# Antibody substitutions against an FtsK gamma domain-containing protein

The target was an FtsK gamma domain-containing protein from the Telluria group, possibly a single domain of it.

Target sequence: MNSDEAGIPSDAVGQNTFSDALLAQAMSFVRLLEHAEGGLISSPETVLQIRFGFSLARSLALAKRLERLGCWSIYIDKDGLRQAQVLCP

Starting antibody Fv (heavy chain H:, light chain L:, each numbered sequentially): VH: QVQLQQSGAEVKKPGESLKISCEASGYSFTSSYIGWVRQMPGKGLEWMGIIYLRNSDTRYSPPFQGQVTITADRSITTAYLEWSSLKASDTAMYYCARSLNILNIAQFEPWGQGTLVTVSS VL: DIQMTQSPDSLAVSLGERATINCESSQTFYNPILETDGLAWYQQKPGQPPKLLISWVRYLASGVPDRFSGSGSGTSFTLTISSLQAEDVAVYYCQQGTIDGTTFGQGTRLEIK

Predicted starting complex, target first:
């Protein structure tokens, strides 16, 4: 089904749907972040939002998808901020 | 929900020392940077320096290196800006502001309410 | 040091018209990790602290009306207000940032014509 057929903006459609190509790009980006900032990434949803131009909701969904794929582990620190510990070398 | 509360206005004479504070409240900012920005009367914004609250790592804008000291007490999530010897040219509004951006020093939000420092004989 | 120069220093625009403020840097400050520029815009009204309007060239801060937009690349950046409102009278600042430091532009005063 074409996402434009219903008149829904493209960025609203597919918030929880990510192609294999996009996931590969995201995993490569996480490795780049690890080299630049070390293995702990603060506010992973914001960094993904800026890099990929997604809505905050889609960026959160991508962050969780990368966690399910074993790329990183997301937790809330004692300050209430999301942190991602990189797991994928 | 994040708030920065600065210490009150100061009236000082040249040569006196001064330490002003910026307390972060709401969720803690230990994973954040706190920057200091000067605004002289009728002038623009000047970045003075920044401190990472988690480890007190500091960085100064070159004109301010050696002119002020930025410190923090992470147990109370507070940053400080200190002069050992004030000059009349230090008369200005001083703001603190938070940055969460670990990839650059920018995107300050929120800002403290400002501390007016007046230095006159 | 990266110098940021805004133009014009002041401008007057009629209500409902487009306002455009430019910011030029002395050198590039592209972030290769995020594949964009560390460029922010702020609004400051008299007696108030600055308020973040836009981050990373074009991302609106929370609560900022969509009449505000940002664009640019390289050394040249633009803040646009598509339809000026009375509450938009303020001084506007651009800011560049890298991992090493940050600088503000000198400010642009926006008034109603």

All structures and changes in binding described here were computed, not measured.

## The first loops: CDR-L1 and CDR-H1

The first mutant carried L:Asn31His, at a CDR-L1 position with no steady contact with the target. It was predicted to be advantageous and became the best design so far. The histidine made no steady contact either, and H:Ile102 lost its contact with target Glu37, so the contacts did not explain the gain.

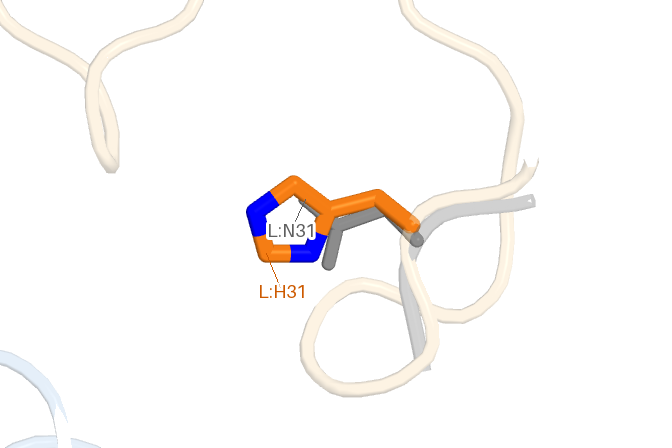
L:Asn31His, with the old side chain gray and the new one orange; target residues, blue in the close-ups, are too distant to appear here. The close-ups each come from a single predicted structure, whose polar contacts are dashed; the text follows the consensus of the predictions, so the two can differ.

In CDR-H1, H:Ser31Asn replaced a serine that only grazed target Leu81 and Gln83. The substitution was predicted to be tolerated, with little change, and was not kept. Asparagine formed a hydrogen bond to target Ser42. Such a bond may bring little net benefit, because both partners must give up bonds to water to make it.

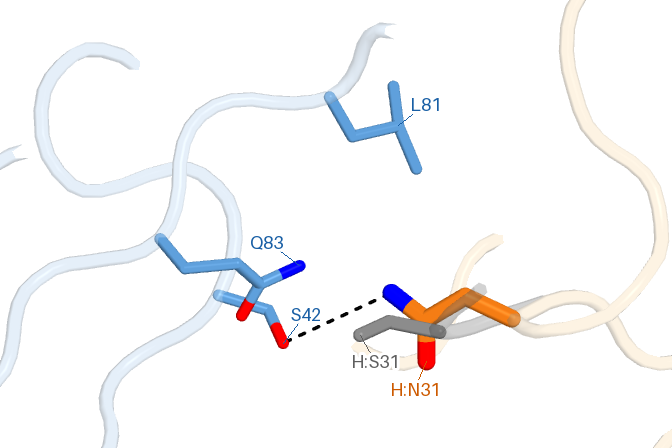
H:Ser31Asn with target Ser42, Leu81 and Gln83.

## CDR-L3 and CDR-H3 around target Glu37

L:Ile99Arg changed a CDR-L3 residue that had no consistent partner on the target. This mutant was superior by the score and was carried forward. The arginine formed a salt bridge with target Glu37, on a helix. Its length and positive charge probably let it reach an acidic group that isoleucine could not use.

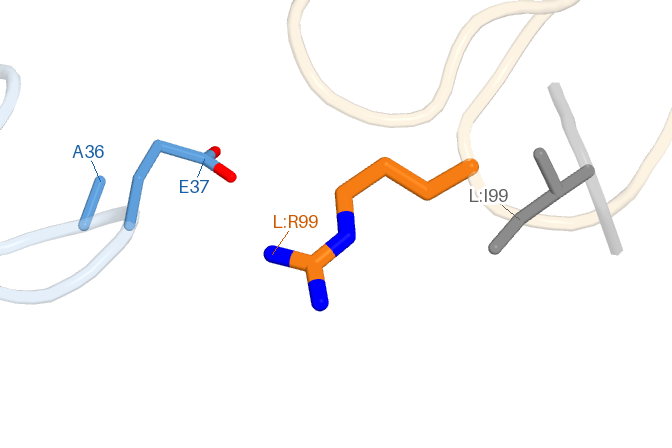
L:Ile99Arg with target Ala36 and Glu37, the old binder laid onto the new pose.

The same glutamate accepted a hydrogen bond from H:Asn104 in CDR-H3, the site of H:Asn104Arg. The mutant was expected to be a stronger binder and became the best design so far. A salt bridge replaced the neutral hydrogen bond, suggesting that target Glu37 could accommodate positive charge from both antibody chains.

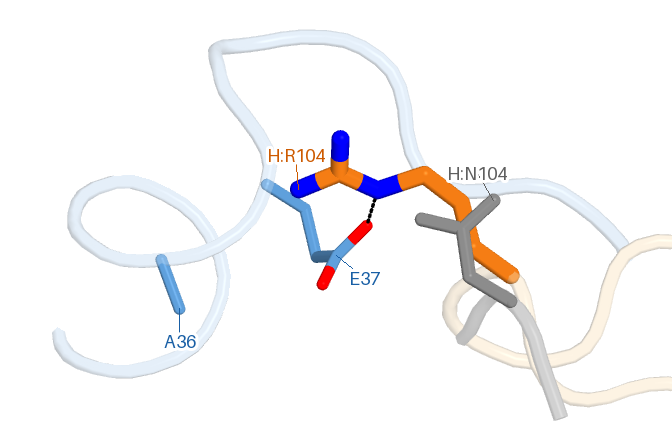
H:Asn104Arg with target Ala36 and Glu37.

Next door, H:Leu103Ile altered a residue that rested against target Leu33 and Glu37. It was predicted to be damaging, and leucine stayed. Isoleucine kept the contact with Glu37 but not with Leu33, and H:Ile102 lost target Thr46. New contacts from L:Ile33 to target Leu33 and from L:Leu34 to target Phe29 did not make up the difference. Isoleucine branches closer to the backbone than leucine, which probably suited this site less well.

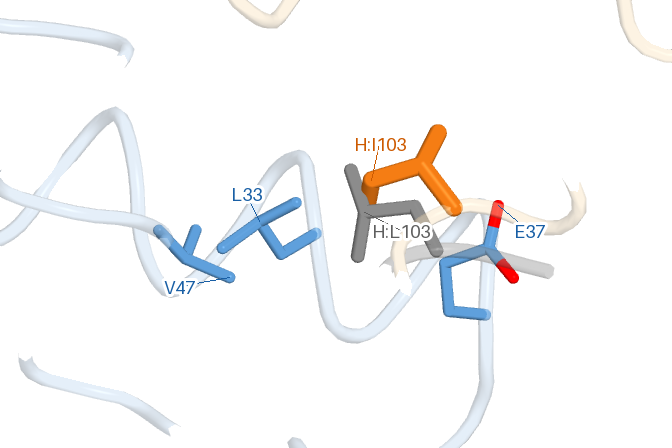
H:Leu103Ile with target Leu33, Glu37 and Val47.

## Polar contacts of CDR-L1 and CDR-H1

L:Glu35Ile replaced a CDR-L1 glutamate that lay against target Arg51 and formed a salt bridge with it. The mutant was inferior by the score and was dropped. Isoleucine still touched the arginine but could not pair with its charge, so the salt bridge was probably what made this position valuable.

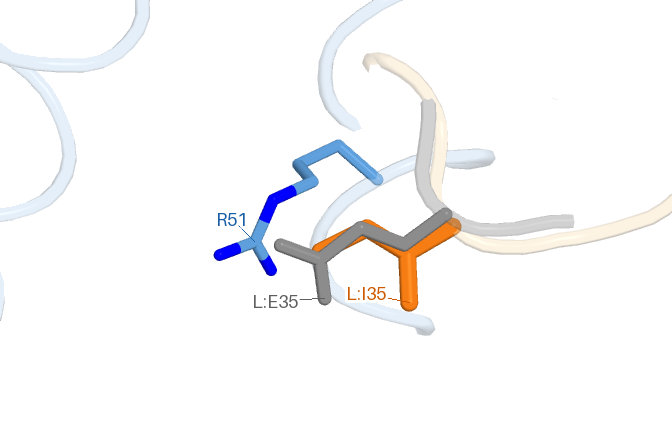
L:Glu35Ile with target Arg51.

H:Ser32Phe put a large ring in CDR-H1 where a serine had only brushed target Leu81. A weaker binder was expected, and the serine was retained. The phenylalanine made only marginal contact with target Asp79. Meanwhile, the backbone of H:Ser28 lost its hydrogen bond to Asp79, and H:Ser31 lost those it had by then made to target Asp77 and Gln83. The added bulk seemed to displace the loop from its polar partners.

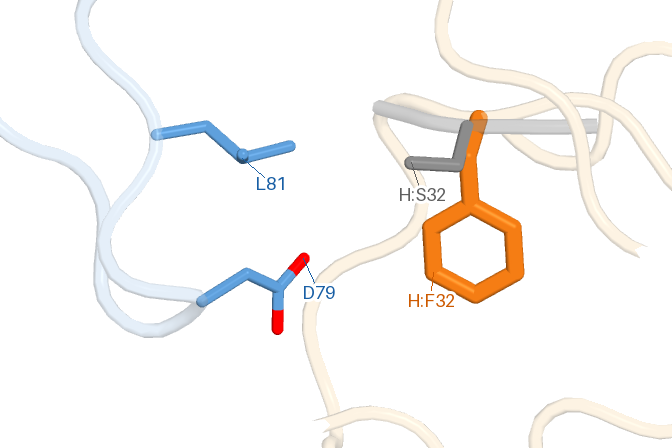
H:Ser32Phe with target Asp79 and Leu81.

## Contacts with the target's helices

In CDR-L2, L:Trp56Ile replaced a tryptophan lying against target Ile50. It was predicted to be severely damaging and was discarded. Isoleucine still touched Ile50, but contacts shifted across the interface. H:Leu100, H:Ile102 and L:Glu35 lost their packing against target Leu81, Thr46 and Arg51, respectively, while H:Tyr27, H:Leu103 and L:Ile33 picked up target Gly80, Val47 and Ala36. The broad indole ring may have helped set the position of the whole target against the antibody.

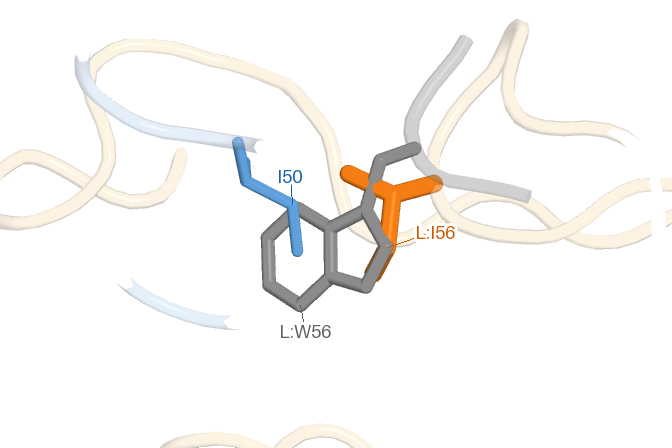
L:Trp56Ile with target Ile50.

H:Leu103Asn returned to the leucine beside target Leu33 and Glu37, this time with a polar side chain of similar size. The mutant was far inferior by the score and was not kept. It could not be placed on the target with confidence, so no new contacts could be assigned. Together with the isoleucine result, this suggested that the site needed both nonpolar character and a suitable shape.

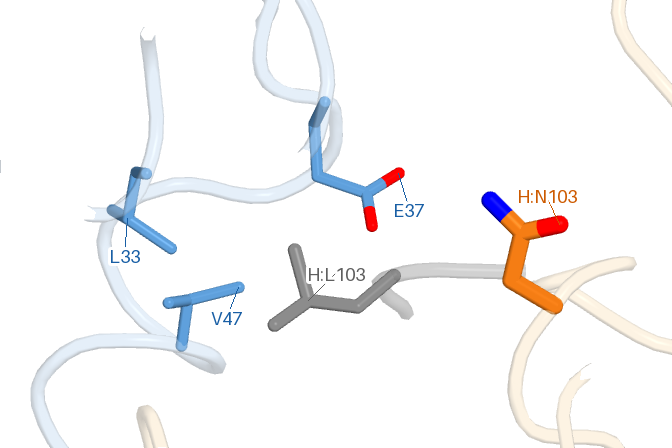
H:Leu103Asn laid onto the earlier design's pose, with target Leu33, Glu37 and Val47.

L:Tyr59Leu removed a CDR-L2 ring that contacted target Met1 and Ile50. The score was essentially unchanged, and tyrosine remained. Leucine held on to Ile50 and touched target Gln49 instead of Met1, while L:Leu34 gained target Phe29. Nonpolar contact with Ile50 appeared to be enough here, with no need for an aromatic ring.

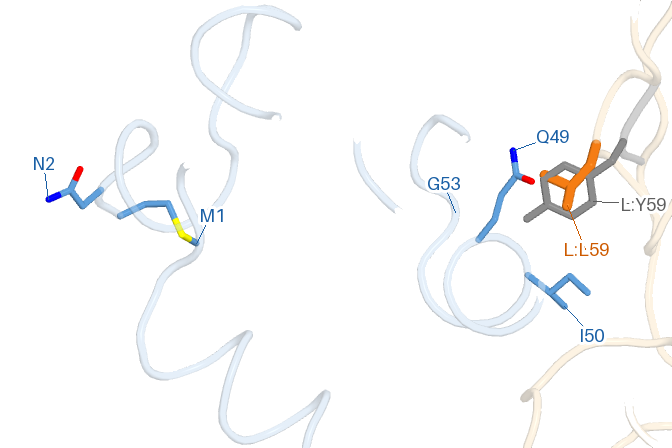
L:Tyr59Leu with target Met1, Asn2, Gln49, Ile50 and Gly53.

L:Ile33Val shortened a CDR-L1 side chain that sat against target Phe29 and Leu32. This was predicted to be tolerated without a clear gain, so it was not adopted. Valine kept Phe29 and exchanged target Leu32 for target Leu33. The hydrophobic face of this helix apparently offered similar contact to either branched residue.

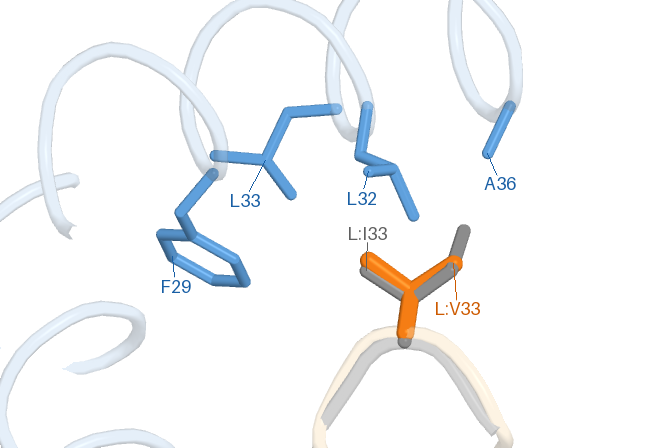
L:Ile33Val with target Phe29, Leu32, Leu33 and Ala36.

## The light chain's CDR-L3 and CDR-L2

L:Arg99Tyr revisited the arginine introduced earlier. In the best design so far, it formed the salt bridge with target Glu37 and a hydrogen bond to the backbone of target Ala36. The mutant was expected to be a weaker binder, and arginine stayed. Tyrosine made no lasting contact, although H:Ser31 gained a backbone hydrogen bond to target Asp79. Since neither isoleucine nor tyrosine engaged the target here, charge and reach probably mattered more than bulk.

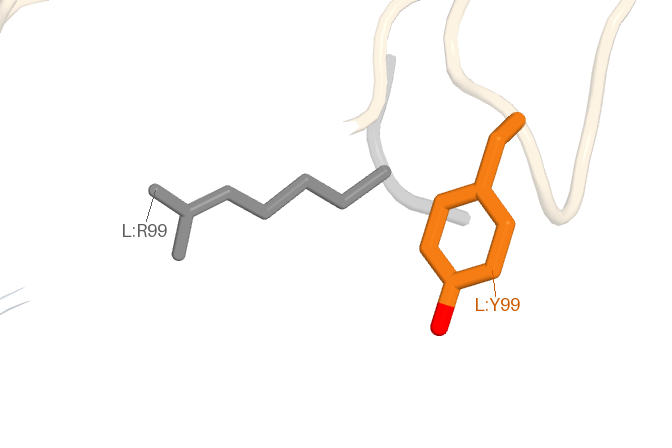
L:Arg99Tyr, with the old binder laid onto the new pose and no target residue close enough to be drawn.

Another arginine was exchanged in L:Arg58Asn, at a CDR-L2 position without a stable target contact. The mutant came out about level by the score and was not carried forward. Asparagine found no partner either, consistent with a position that contributed little to the interface.

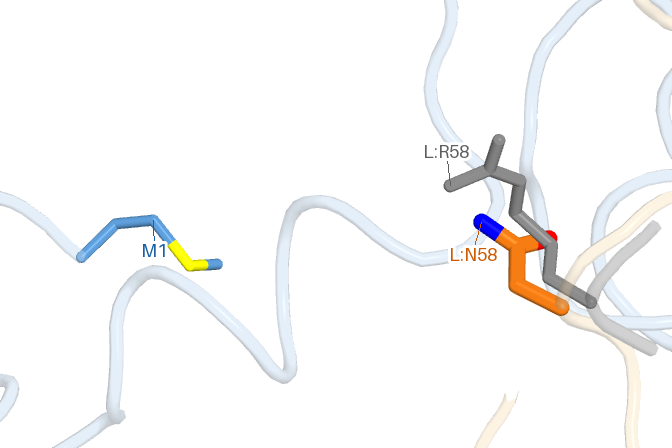
L:Arg58Asn with target Met1.

L:Trp56Tyr placed a smaller aromatic residue where tryptophan met target Ile50. It was predicted to be damaging, though less so than isoleucine had been, and tryptophan was retained. Tyrosine preserved the Ile50 contact, and H:Ile102 gained target Val47. All the residues tried here touched Ile50, so contact alone did not explain their order, which suggested a preference for a large, flat surface.

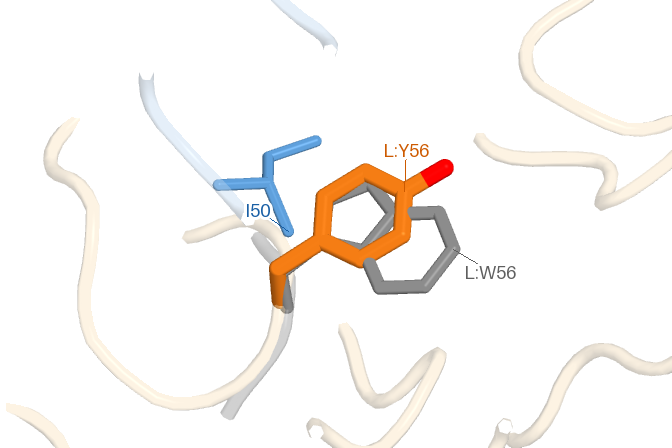
L:Trp56Tyr with target Ile50.

## The middle of CDR-H3

H:Leu103Met put an unbranched side chain in place of the leucine that contacted target Leu33 and Glu37. The substitution was predicted to be tolerated, scoring about the same, and leucine was kept. Methionine preserved both contacts, and L:Leu34 gained target Phe29. Like leucine, methionine is nonpolar and has no branch next to the backbone, which may explain why it fitted where isoleucine and asparagine fared poorly.

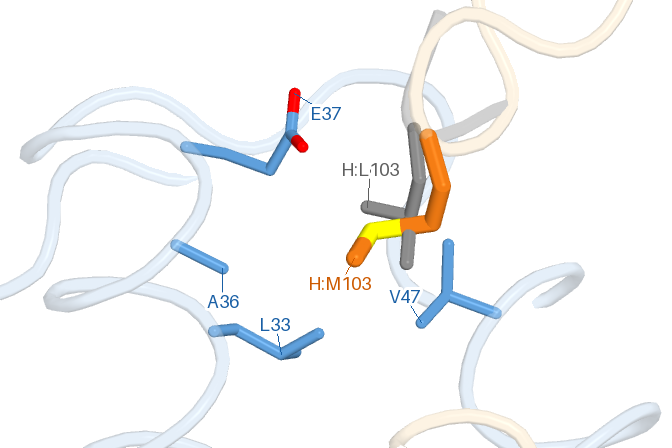
H:Leu103Met with target Leu33, Ala36, Glu37 and Val47.

H:Asn101Glu introduced a negative charge where asparagine lay against target Ser42, on a strand. The mutant was inferior by the score and was set aside. Glutamate made no steady contact, H:Ser31 lost its hydrogen bonds to target Asp77 and Gln83, and H:Leu100 lost target Leu81. H:Ile102 and L:Leu34 gained target Ile50 and Phe29, respectively. The longer, charged side chain may have been hard to accommodate against a target surface that already carried acidic residues.

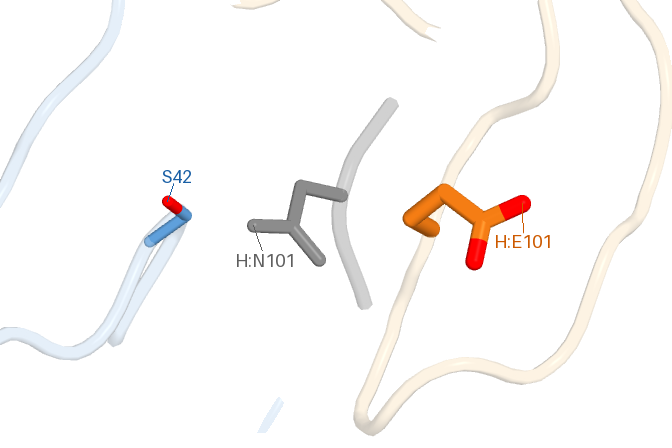
H:Asn101Glu with target Ser42.

## The complete interface

The best design overall carried L:Asn31His + L:Ile99Arg + H:Asn104Arg. It was far superior to the starting design by the score, and its interface was predicted with moderate confidence.

Final sequence: VH: QVQLQQSGAEVKKPGESLKISCEASGYSFTSSYIGWVRQMPGKGLEWMGIIYLRNSDTRYSPPFQGQVTITADRSITTAYLEWSSLKASDTAMYYCARSLNILRIAQFEPWGQGTLVTVSS VL: DIQMTQSPDSLAVSLGERATINCESSQTFYHPILETDGLAWYQQKPGQPPKLLISWVRYLASGVPDRFSGSGSGTSFTLTISSLQAEDVAVYYCQQGTRDGTTFGQGTRLEIK

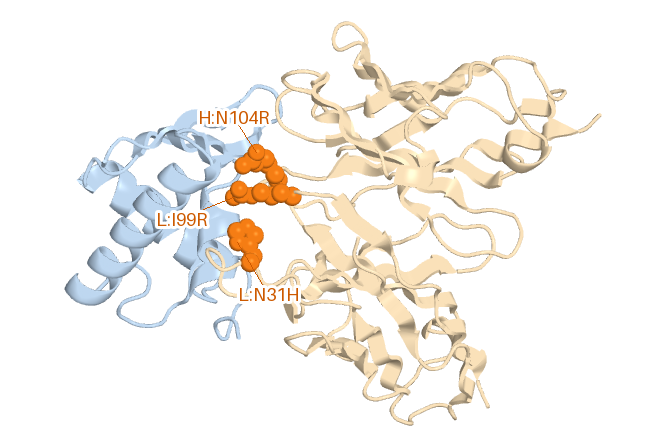
The whole final complex, with the target pale blue, the binder pale orange and the side chains that differ from the start as orange spheres.

The predictions favored complementary charges at target Glu37 and Arg51: arginines at L:99 and H:104 for the former, and glutamate at L:35 for the latter. They also favored histidine over asparagine at L:31, for no evident reason in the contacts.

On the target's hydrophobic helical surface, they favored leucine or methionine at H:103 against target Leu33, and tryptophan at L:56 against target Ile50. The neighboring contacts were more forgiving, accepting isoleucine or valine at L:33 and tyrosine or leucine at L:59. On the polar side, H:Ser28 through H:Ser31 supplied hydrogen bonds to target Asp77, Asp79 and Gln83, an arrangement that seemed to need a small residue at H:32 and a neutral one at H:101.

The changes to avoid, by these predictions, were uncharged replacements at L:35 or L:99, a smaller side chain at L:56, a polar or β-branched residue at H:103, a bulky ring at H:32 and glutamate at H:101.